# Minibinder variants against a CPXCG motif-containing cysteine-rich protein

The target was a CPXCG motif-containing cysteine-rich protein from the Bacteroidota/Chlorobiota group.

Target sequence: MNEREICRVCGYISDIPIWDDFGDAIIDEDCSCCGVQWGVQDTSLEEIRRRRSIWLENGGGWVWPAIEPEDWDPTEQLVNIPKKFR

Starting binder sequence: NNLLSLSEIKKKAEEIVKELEEAVENGIDAFKEIFEEIMELRSRAPDEAKEVIKELFSILSRKKKLYKIKKAKQ

The predicted pose of the binder on its target:
């Protein structure tokens, strides 16, 4: 699993890279799952954890529900997050 | 390693946009291939072409989301 394709807040896998080799966001895009603005709202571990907490408090759902996978669970998706961003 | 001109970047960008229109019919692997194409173009882009490259990534992202929404409805 390529960590460059993984949302640091919720563990969503974008299927294309979010992060370049220097750790900067390649595009100005919001995560389809948790809604975080990559490269803006996730630039420190404190910000990542705050956004994650808000997302989970709101039910851990999808901003774009149409693309939610079958049998999806936020707890299982969180496992995708690289340890340094947990 | 020679930079392309802004005009050359814009011409190649128009070709990539056409590929992105077709990628909706070709599946997620087409988007991954086009992503690498944009990365290659970026490596040859002068500073004055930075906004063109940024726009290409934005279009790719929007088309990929539309593709995923379409597939989810099937």
């Amino acid at each position: 699993m390529n960590e460059r394709e993984i949302c640091r807040v919720c563990g969503y896998i974008s299927d294309i890279p979010i992060w370049d080799d220097f750790g900067d966001a390649i595009i100005d895009e919001d995560c389809s799952c948790c809604g975080v603005q990559w490269g803006v709202q996730d630039t420190s571990l404190e910000e990542i954890r705050r956004r994650r907490s808000i997302w989970l408090e709101n039910g851990g759902g999808w901003v774009w529900p149409a693309i939610e996978p079958e049998d999806w669970d936020p707890t299982e998706q969180l496992v995708n997050i690289p340890k340094k961003f947990r | 390693n020679n930079l392309l001109s802004l005009s050359e970047i814009k011409k190649k960008a128009e070709e990539i946009v056409k590929e992105l229109e077709e990628a909706v019919e070709n599946g997620i692997d087409a988007f991954k291939e086009i992503f690498e194409e944009i990365m290659e173009l970026r490596s040859r882009a002068p500073d004055e072409a930075k906004e063109v490259i940024k726009e290409l990534f934005s279009i790719l992202s929007r088309k990929k989301k539309l593709y995923k929404i379409k597939k989810a409805k099937q």

All structures here were computed rather than measured, so every effect on binding should be read as a prediction.

1. The first variant combined Ile28His in binder helix 2 with Lys65Tyr in helix 3. Ile28 had no consistent target contact, while Lys65 formed a salt bridge with target Glu29 and a hydrogen bond to the backbone of target Asp30. When the pair was modeled, the complex was destabilized, and the starting design remained the running best. The variant had no reliable placement on the target. Removing a positive charge beside an acidic loop may have hurt, but the effects of the two mutations could not be separated.

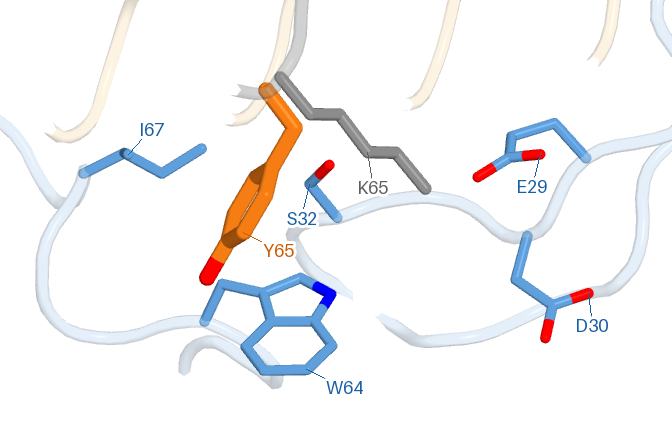
Lys65Tyr near target Glu29, Asp30 and Trp64, with the old side chain in gray, the new one in orange and target residues in blue. Only one of the repeated predictions is pictured each time, with dashes for its possible hydrogen bonds; some don't hold up in repeat predictions, and the text doesn't count them.

2. Ile28Val was paired with Phe57Glu. Binder Ile28 made no regular contact, and Phe57, in helix 3, rested against target Ile26. Binding-wise, the variant was predicted to be impaired, and it was dropped. Its position on the target was uncertain. A carboxylate is a poor partner for isoleucine, especially on an acidic target, which made Phe57Glu the likelier cause, although neither mutation was tested alone.

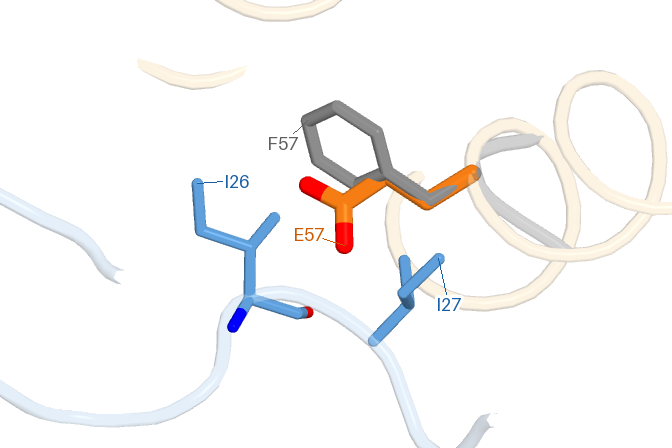
Phe57Glu beside target Ile26 and Ile27, with the variant overlaid on the earlier design's pose.

3. Phe35Met changed a helix 2 residue that lay against target Pro17 and Ile26. With the methionine installed, the design was expected to be an inferior binder, so the starting sequence stayed in place. No convincing binding arrangement emerged. The flexible chain may have fitted this nonpolar patch less well than the ring had, but there were no dependable contacts to confirm that.

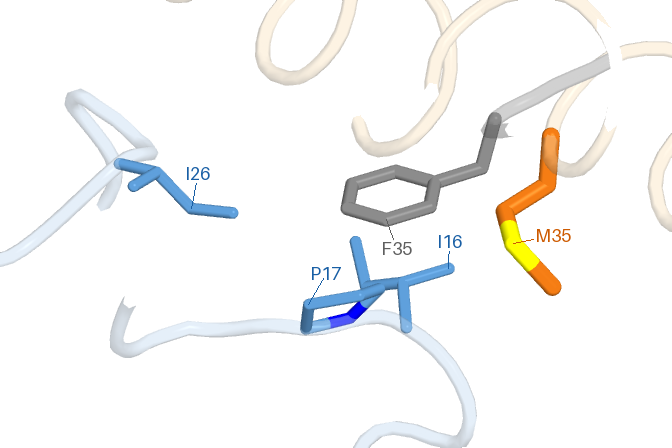
Phe35Met next to target Ile16, Pro17 and Ile26.

4. Lys64Leu replaced a helix 3 lysine that hydrogen-bonded to the backbone of target Ser14 and leaned on target Ile16. In this variant, the binder's predicted hold on the target was stronger, and it became the running best. Leu64 kept the contact with Ile16, while binder Lys68 took over the bond to Ser14. Binder Arg42 also gained a salt bridge with target Asp20, and binder Ile69 met target Ile67. Leucine probably suited Ile16 because it offered a greasy surface without a charge to bury.

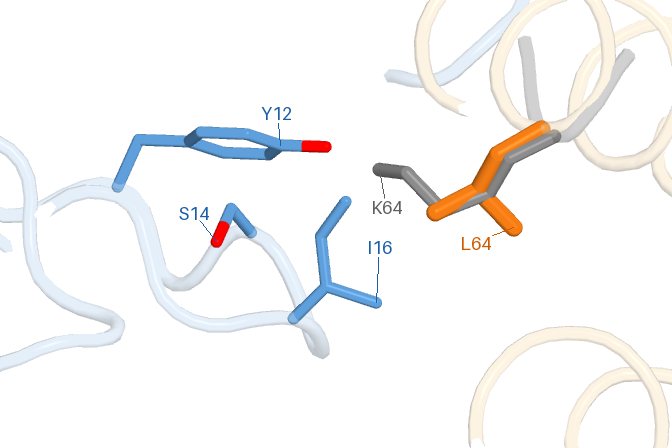
Lys64Leu among target Tyr12, Ser14 and Ile16.

5. Arg42Met altered the helix 2 arginine that now formed a salt bridge with target Asp20. Once it was in the sequence, predicted affinity was much lower, and the mutation was discarded. The binder could no longer be placed with confidence. Methionine retains much of arginine's length but has no charge, which suggested that the pairing with Asp20 helped anchor the binder.

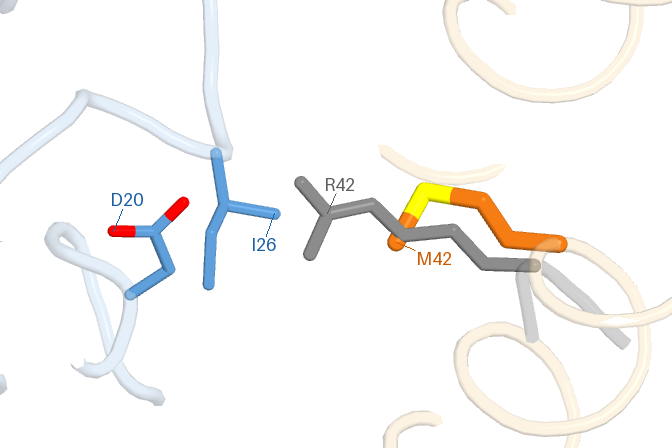
Arg42Met near target Asp20 and Ile26.

6. Phe35Met was tried again, now alongside Leu64, in a design where binder Phe35 touched target Ile16, Pro17 and Ile26. Compared with the running best, it was predicted to reduce affinity and was not kept. Met35 reached Ile16 and Pro17 but not Ile26. Binder Ser58 gained a hydrogen bond to the backbone of target Asp28, but contacts were lost between binder Lys32 and target Asp15, binder Leu64 and target Ile16, and binder Lys68 and target Ser14. Methionine seemed to unsettle the fit along this stretch of the target.

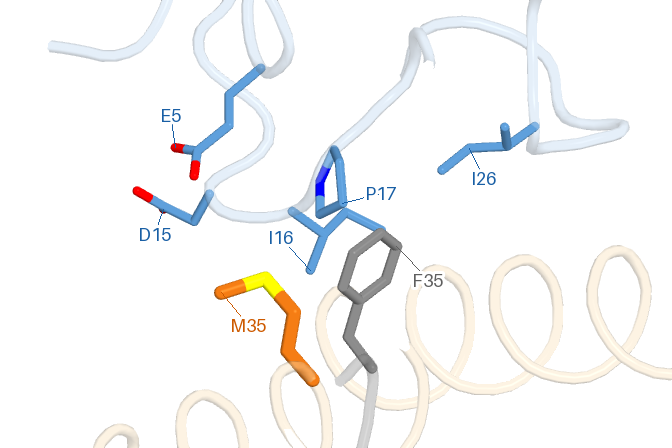
Phe35Met with target Asp15, Ile16, Pro17 and Ile26.

7. Phe35Ala and Ser61Phe were introduced together. Binder Phe35 covered target Ile16, Pro17 and Ile26, whereas Ser61, in helix 3, only grazed target Ile27 and Glu29. When the pair was modeled, the complex was greatly stabilized, and this variant became the running best. Ala35 touched only Ile16, but Phe61 spread across target Ile16, Ile27, Glu29 and Trp38. Binder Lys32 gained a salt bridge with target Asp15, and binder Lys54 and Phe57 reached target Asp28 and Ile27, respectively, although binder Lys65 lost its salt bridge with Glu29. The new ring plausibly filled an underused hydrophobic site while the alanine allowed the helices to resettle. Neither mutation could be credited alone.

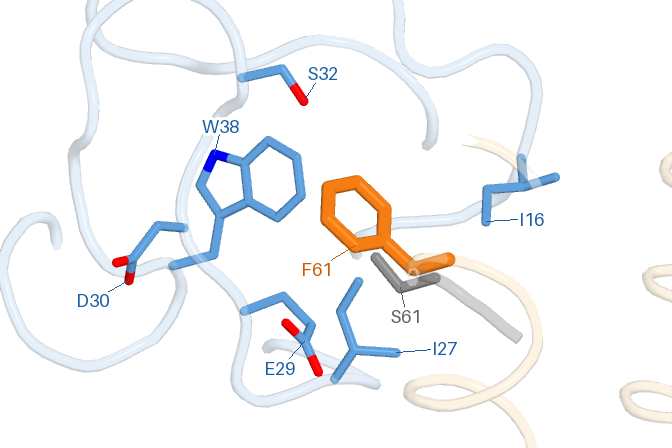
Ser61Phe among target Ile16, Ile27, Glu29 and Trp38.

8. Lys32His changed the helix 2 lysine that lay along target Asp15 and formed a salt bridge with it. Binding-wise, the variant was predicted to be impaired, and the lysine was retained. His32 hardly reached Asp15, while binder Ala35 came away from target Ile16 and binder Arg62 from target Glu29. Histidine is shorter than lysine and mostly uncharged at neutral pH, so it was probably a poor partner for the aspartate.

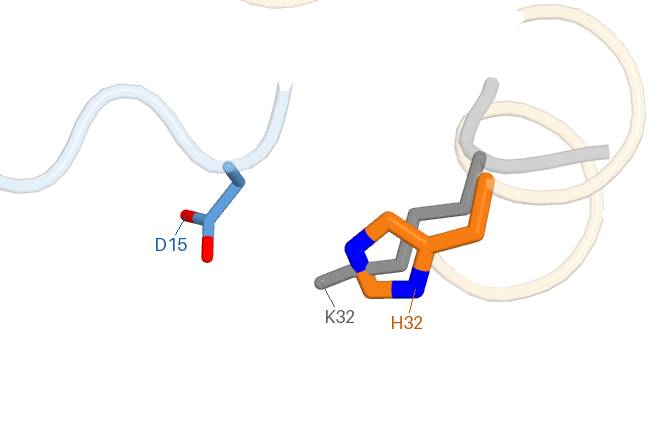
Lys32His beside target Asp15.

9. Leu60Ala shortened a helix 3 side chain that sat against target Ile16. With the alanine installed, the design was expected to be a superior binder, and it became the running best. Ala60 only brushed Ile16, and binder Ala35 and Phe61 lost their contacts with that residue too. In exchange, binder Lys32 gained a salt bridge with target Glu5, binder Phe57 reached target Pro17, and binder Leu64 met target Asp15. The benefit was presumably indirect, with less bulk letting the neighboring side chains sit more favorably.

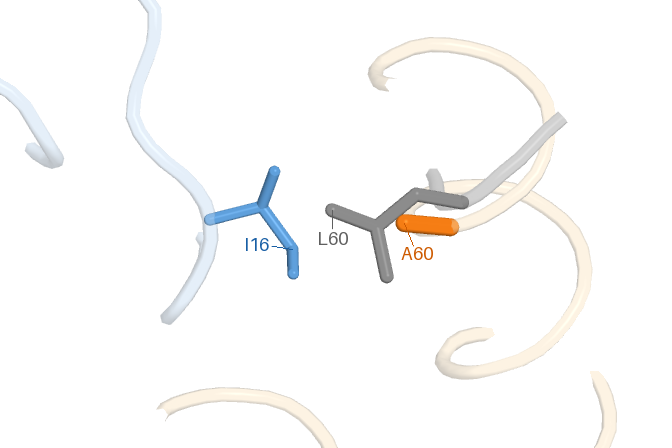
Leu60Ala next to target Ile16.

10. Phe57Ala removed the helix 3 ring that now lay across target Pro17, Ile26 and Ile27. In this variant, the binder's computed hold on the target was much weaker, and the mutation was rejected. Ala57 was left in marginal contact with target Ala66, at a different part of the site, which suggested that the binder had shifted. Binder Ile28 and Lys32 lost target Asp15, and Lys32 also lost target Glu5. A methyl group was probably too small to hold the hydrophobic patch.

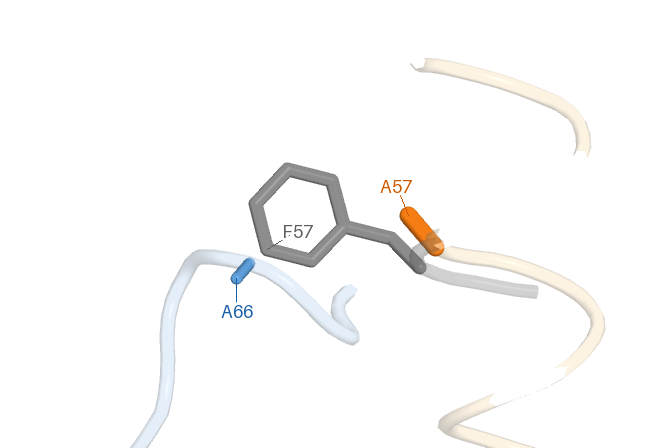
Phe57Ala near target Ala66, with the old binder overlaid on the new pose.

11. Phe57Trp put a larger ring in place of the same binder phenylalanine, against target Pro17, Ile26 and Ile27. Once it was in the sequence, predicted affinity was lower, so Phe57 stayed. Trp57 kept those contacts and added target Ile16, which binder Ala35 also regained. Binder Lys32 traded its packing against target Asp15 for a hydrogen bond to that residue's backbone, and binder Lys54 lost target Ile27. The contacts did not clearly explain the decline, though the bulkier ring may have nudged its neighbors out of place.

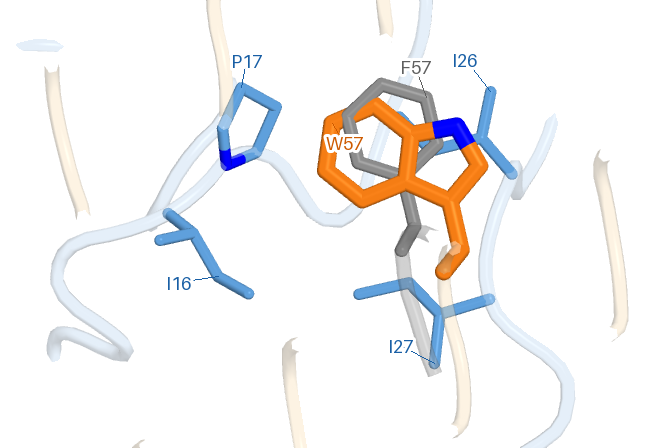
Phe57Trp against target Ile16, Pro17, Ile26 and Ile27.

12. Val17Ile enlarged a residue in binder helix 1 that had no lasting contact with the target. Compared with the running best, it was predicted to leave affinity about the same, and it was not adopted. Ile17 also stayed clear of the target, so the extra carbon presumably had little bearing on the interface.

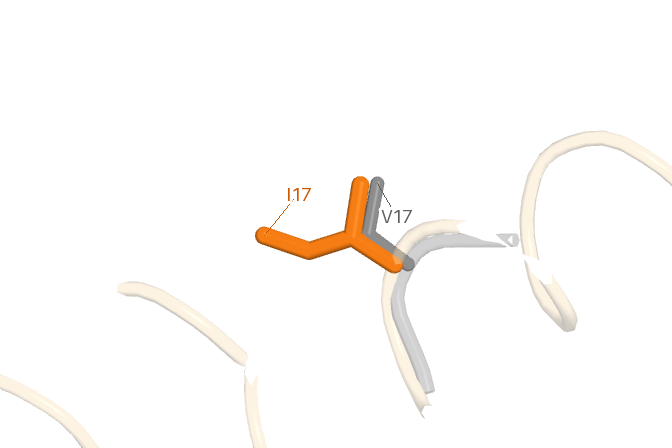
Val17Ile, with no target residue close enough to be drawn.

13. Lys32His was revisited in the design carrying Ala60, where binder Lys32 formed salt bridges with both target Glu5 and Asp15. When it was modeled, the complex was severely destabilized, and the running best stood. His32 made no sustained contact. Binder Ile28 lost target Asp15, binder Ser58 lost its hydrogen bond to target Glu29, and binder Ile69 lost target Ile67. The penalty was larger than in variant 8, perhaps because the lysine now also served Glu5.

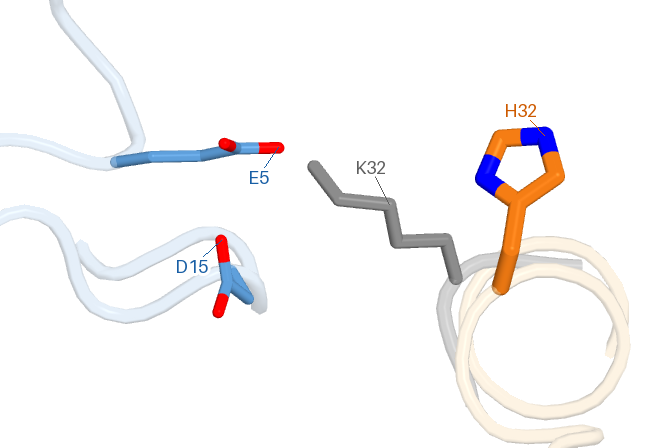
Lys32His near target Glu5 and Asp15.

14. Met39Leu changed a helix 2 residue that only skimmed target Arg4, Pro17 and Ile26. Binding-wise, the variant was predicted to be essentially unchanged, and Met39 was kept. Leu39 settled against Pro17, but swapping one medium-sized nonpolar side chain for another apparently mattered little at this edge of the site.

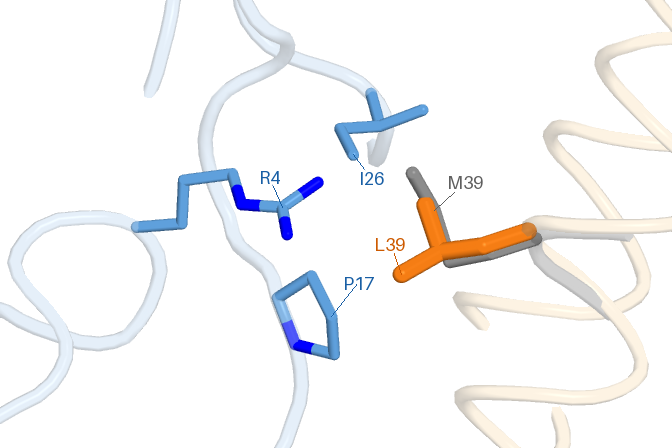
Met39Leu near target Arg4, Pro17 and Ile26.

15. Ser7Glu added a negative charge to binder helix 1, where the serine made no regular target contact. With the glutamate installed, the design was expected to be a roughly equivalent binder, and the mutation was not carried forward. Glu7 did not engage the target either and was probably too distant for its acidic loops to repel.

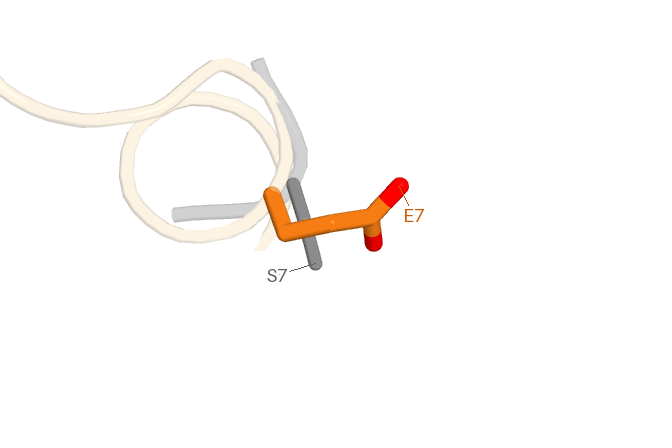
Ser7Glu, with no target residue within drawing range.

16. Asp47Glu lengthened an acidic residue at the start of binder helix 3 that had no consistent partner on the target. In this variant, the binder's predicted hold was about the same, and the running best remained. Glu47 kept the charge and stayed away from the interface, which likely explained the lack of effect.

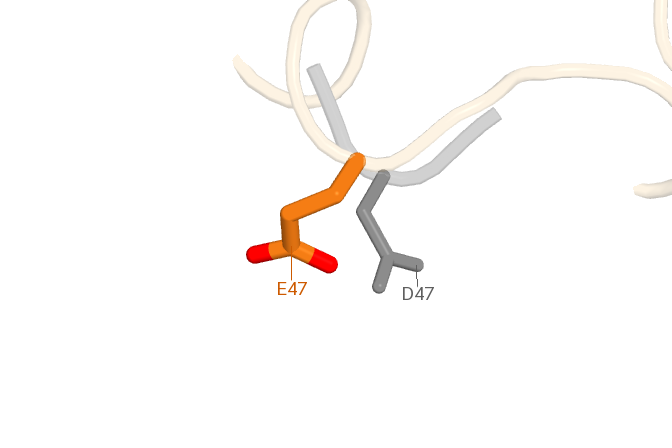
Asp47Glu, with no target residue near enough to show.

17. Met39Tyr placed an aromatic side chain where binder Met39 lightly touched target Arg4, Pro17 and Ile26. Once it was in the sequence, predicted affinity was little changed, and the mutation was left out. Tyr39 hydrogen-bonded to target Arg4 and Asp21 and lay against target Arg4, Asp20 and Ile26, while binder Arg42 also reached Ile26. However, binder Glu36 came close to the like-charged target Glu5, and binder Leu64 lost target Asp15. These costs may have offset the gains, and hydrogen bonds at an exposed edge often add little because they compete with water.

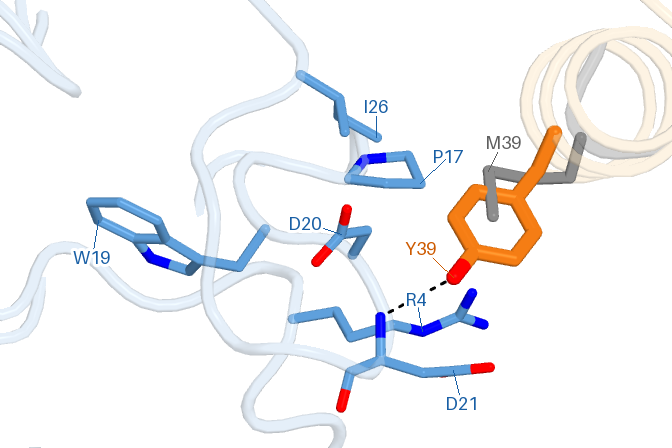
Met39Tyr among target Arg4, Asp20, Asp21 and Ile26.

18. Phe31Arg replaced a helix 2 residue that made only glancing contact with target Ile16. Compared with the running best, it was predicted to reduce affinity sharply, and it was discarded. Arg31 lay against target Asp15, but binder Ile28 and Lys32 both lost that residue, and the salt bridge from Lys32 to target Glu5 disappeared. The arginine may have displaced Lys32, or the phenylalanine may have been needed to support the binder's own helices.

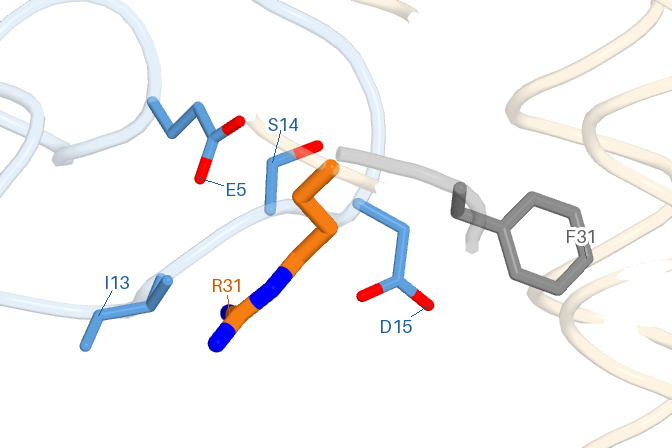
Phe31Arg near target Glu5, Ser14 and Asp15, with the old binder overlaid on the new pose.

The best design overall was variant 9, which carried Phe35Ala, Leu60Ala, Ser61Phe and Lys64Leu. Its interface was modeled with confidence, and it was predicted to bind far better than the starting design.

Final binder sequence: NNLLSLSEIKKKAEEIVKELEEAVENGIDAFKEIAEEIMELRSRAPDEAKEVIKELFSIAFRKLKLYKIKKAKQ

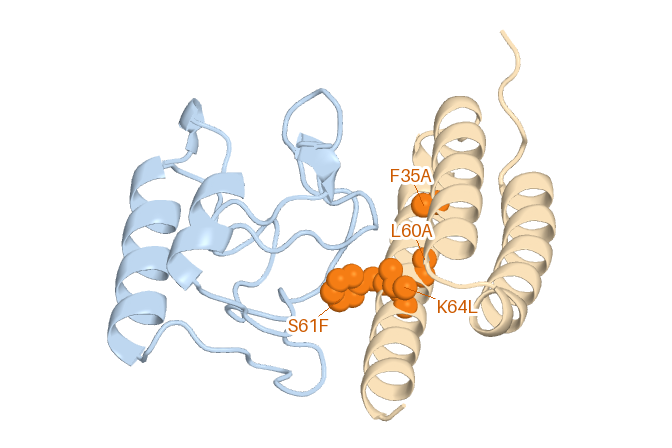
The whole final complex, with the target in pale blue, the binder in pale orange and the side chains that differ from the start as orange spheres.

Overall, the predictions favored a hydrophobic center on binder helix 3, flanked by positive charges. Binder Phe57 covered target Pro17, Ile26 and Ile27, and phenylalanine suited that position better than either alanine or tryptophan. Binder Phe61 lay against target Ile27, Glu29 and Trp38, and Leu64 was preferred to lysine beside target Ile16. Small side chains nearby also fared well: alanine at binder position 60, and alanine at 35 when introduced together with Phe61.

Around this center, the models favored long, positively charged side chains facing the target's acidic residues, with binder Lys32 at target Glu5 and Asp15 and binder Arg42 at target Asp20. Further contacts, whose individual worth was not tested, came from binder Ser58 and Arg62 at target Glu29, binder Lys68 at target Tyr12 and Asp15, and binder Lys65 and Ile69 around target Trp64.

The predictions argued against removing the charge at binder position 32 or 42, resizing Phe57, swapping Phe35 for methionine, or replacing Phe31 with arginine. The mutations tried at binder positions 7, 17, 39 and 47 made little difference. Added contacts alone did not raise predicted affinity, and the favored designs were those that fitted the hydrophobic patch while keeping the salt bridges to target Asp15 and Asp20.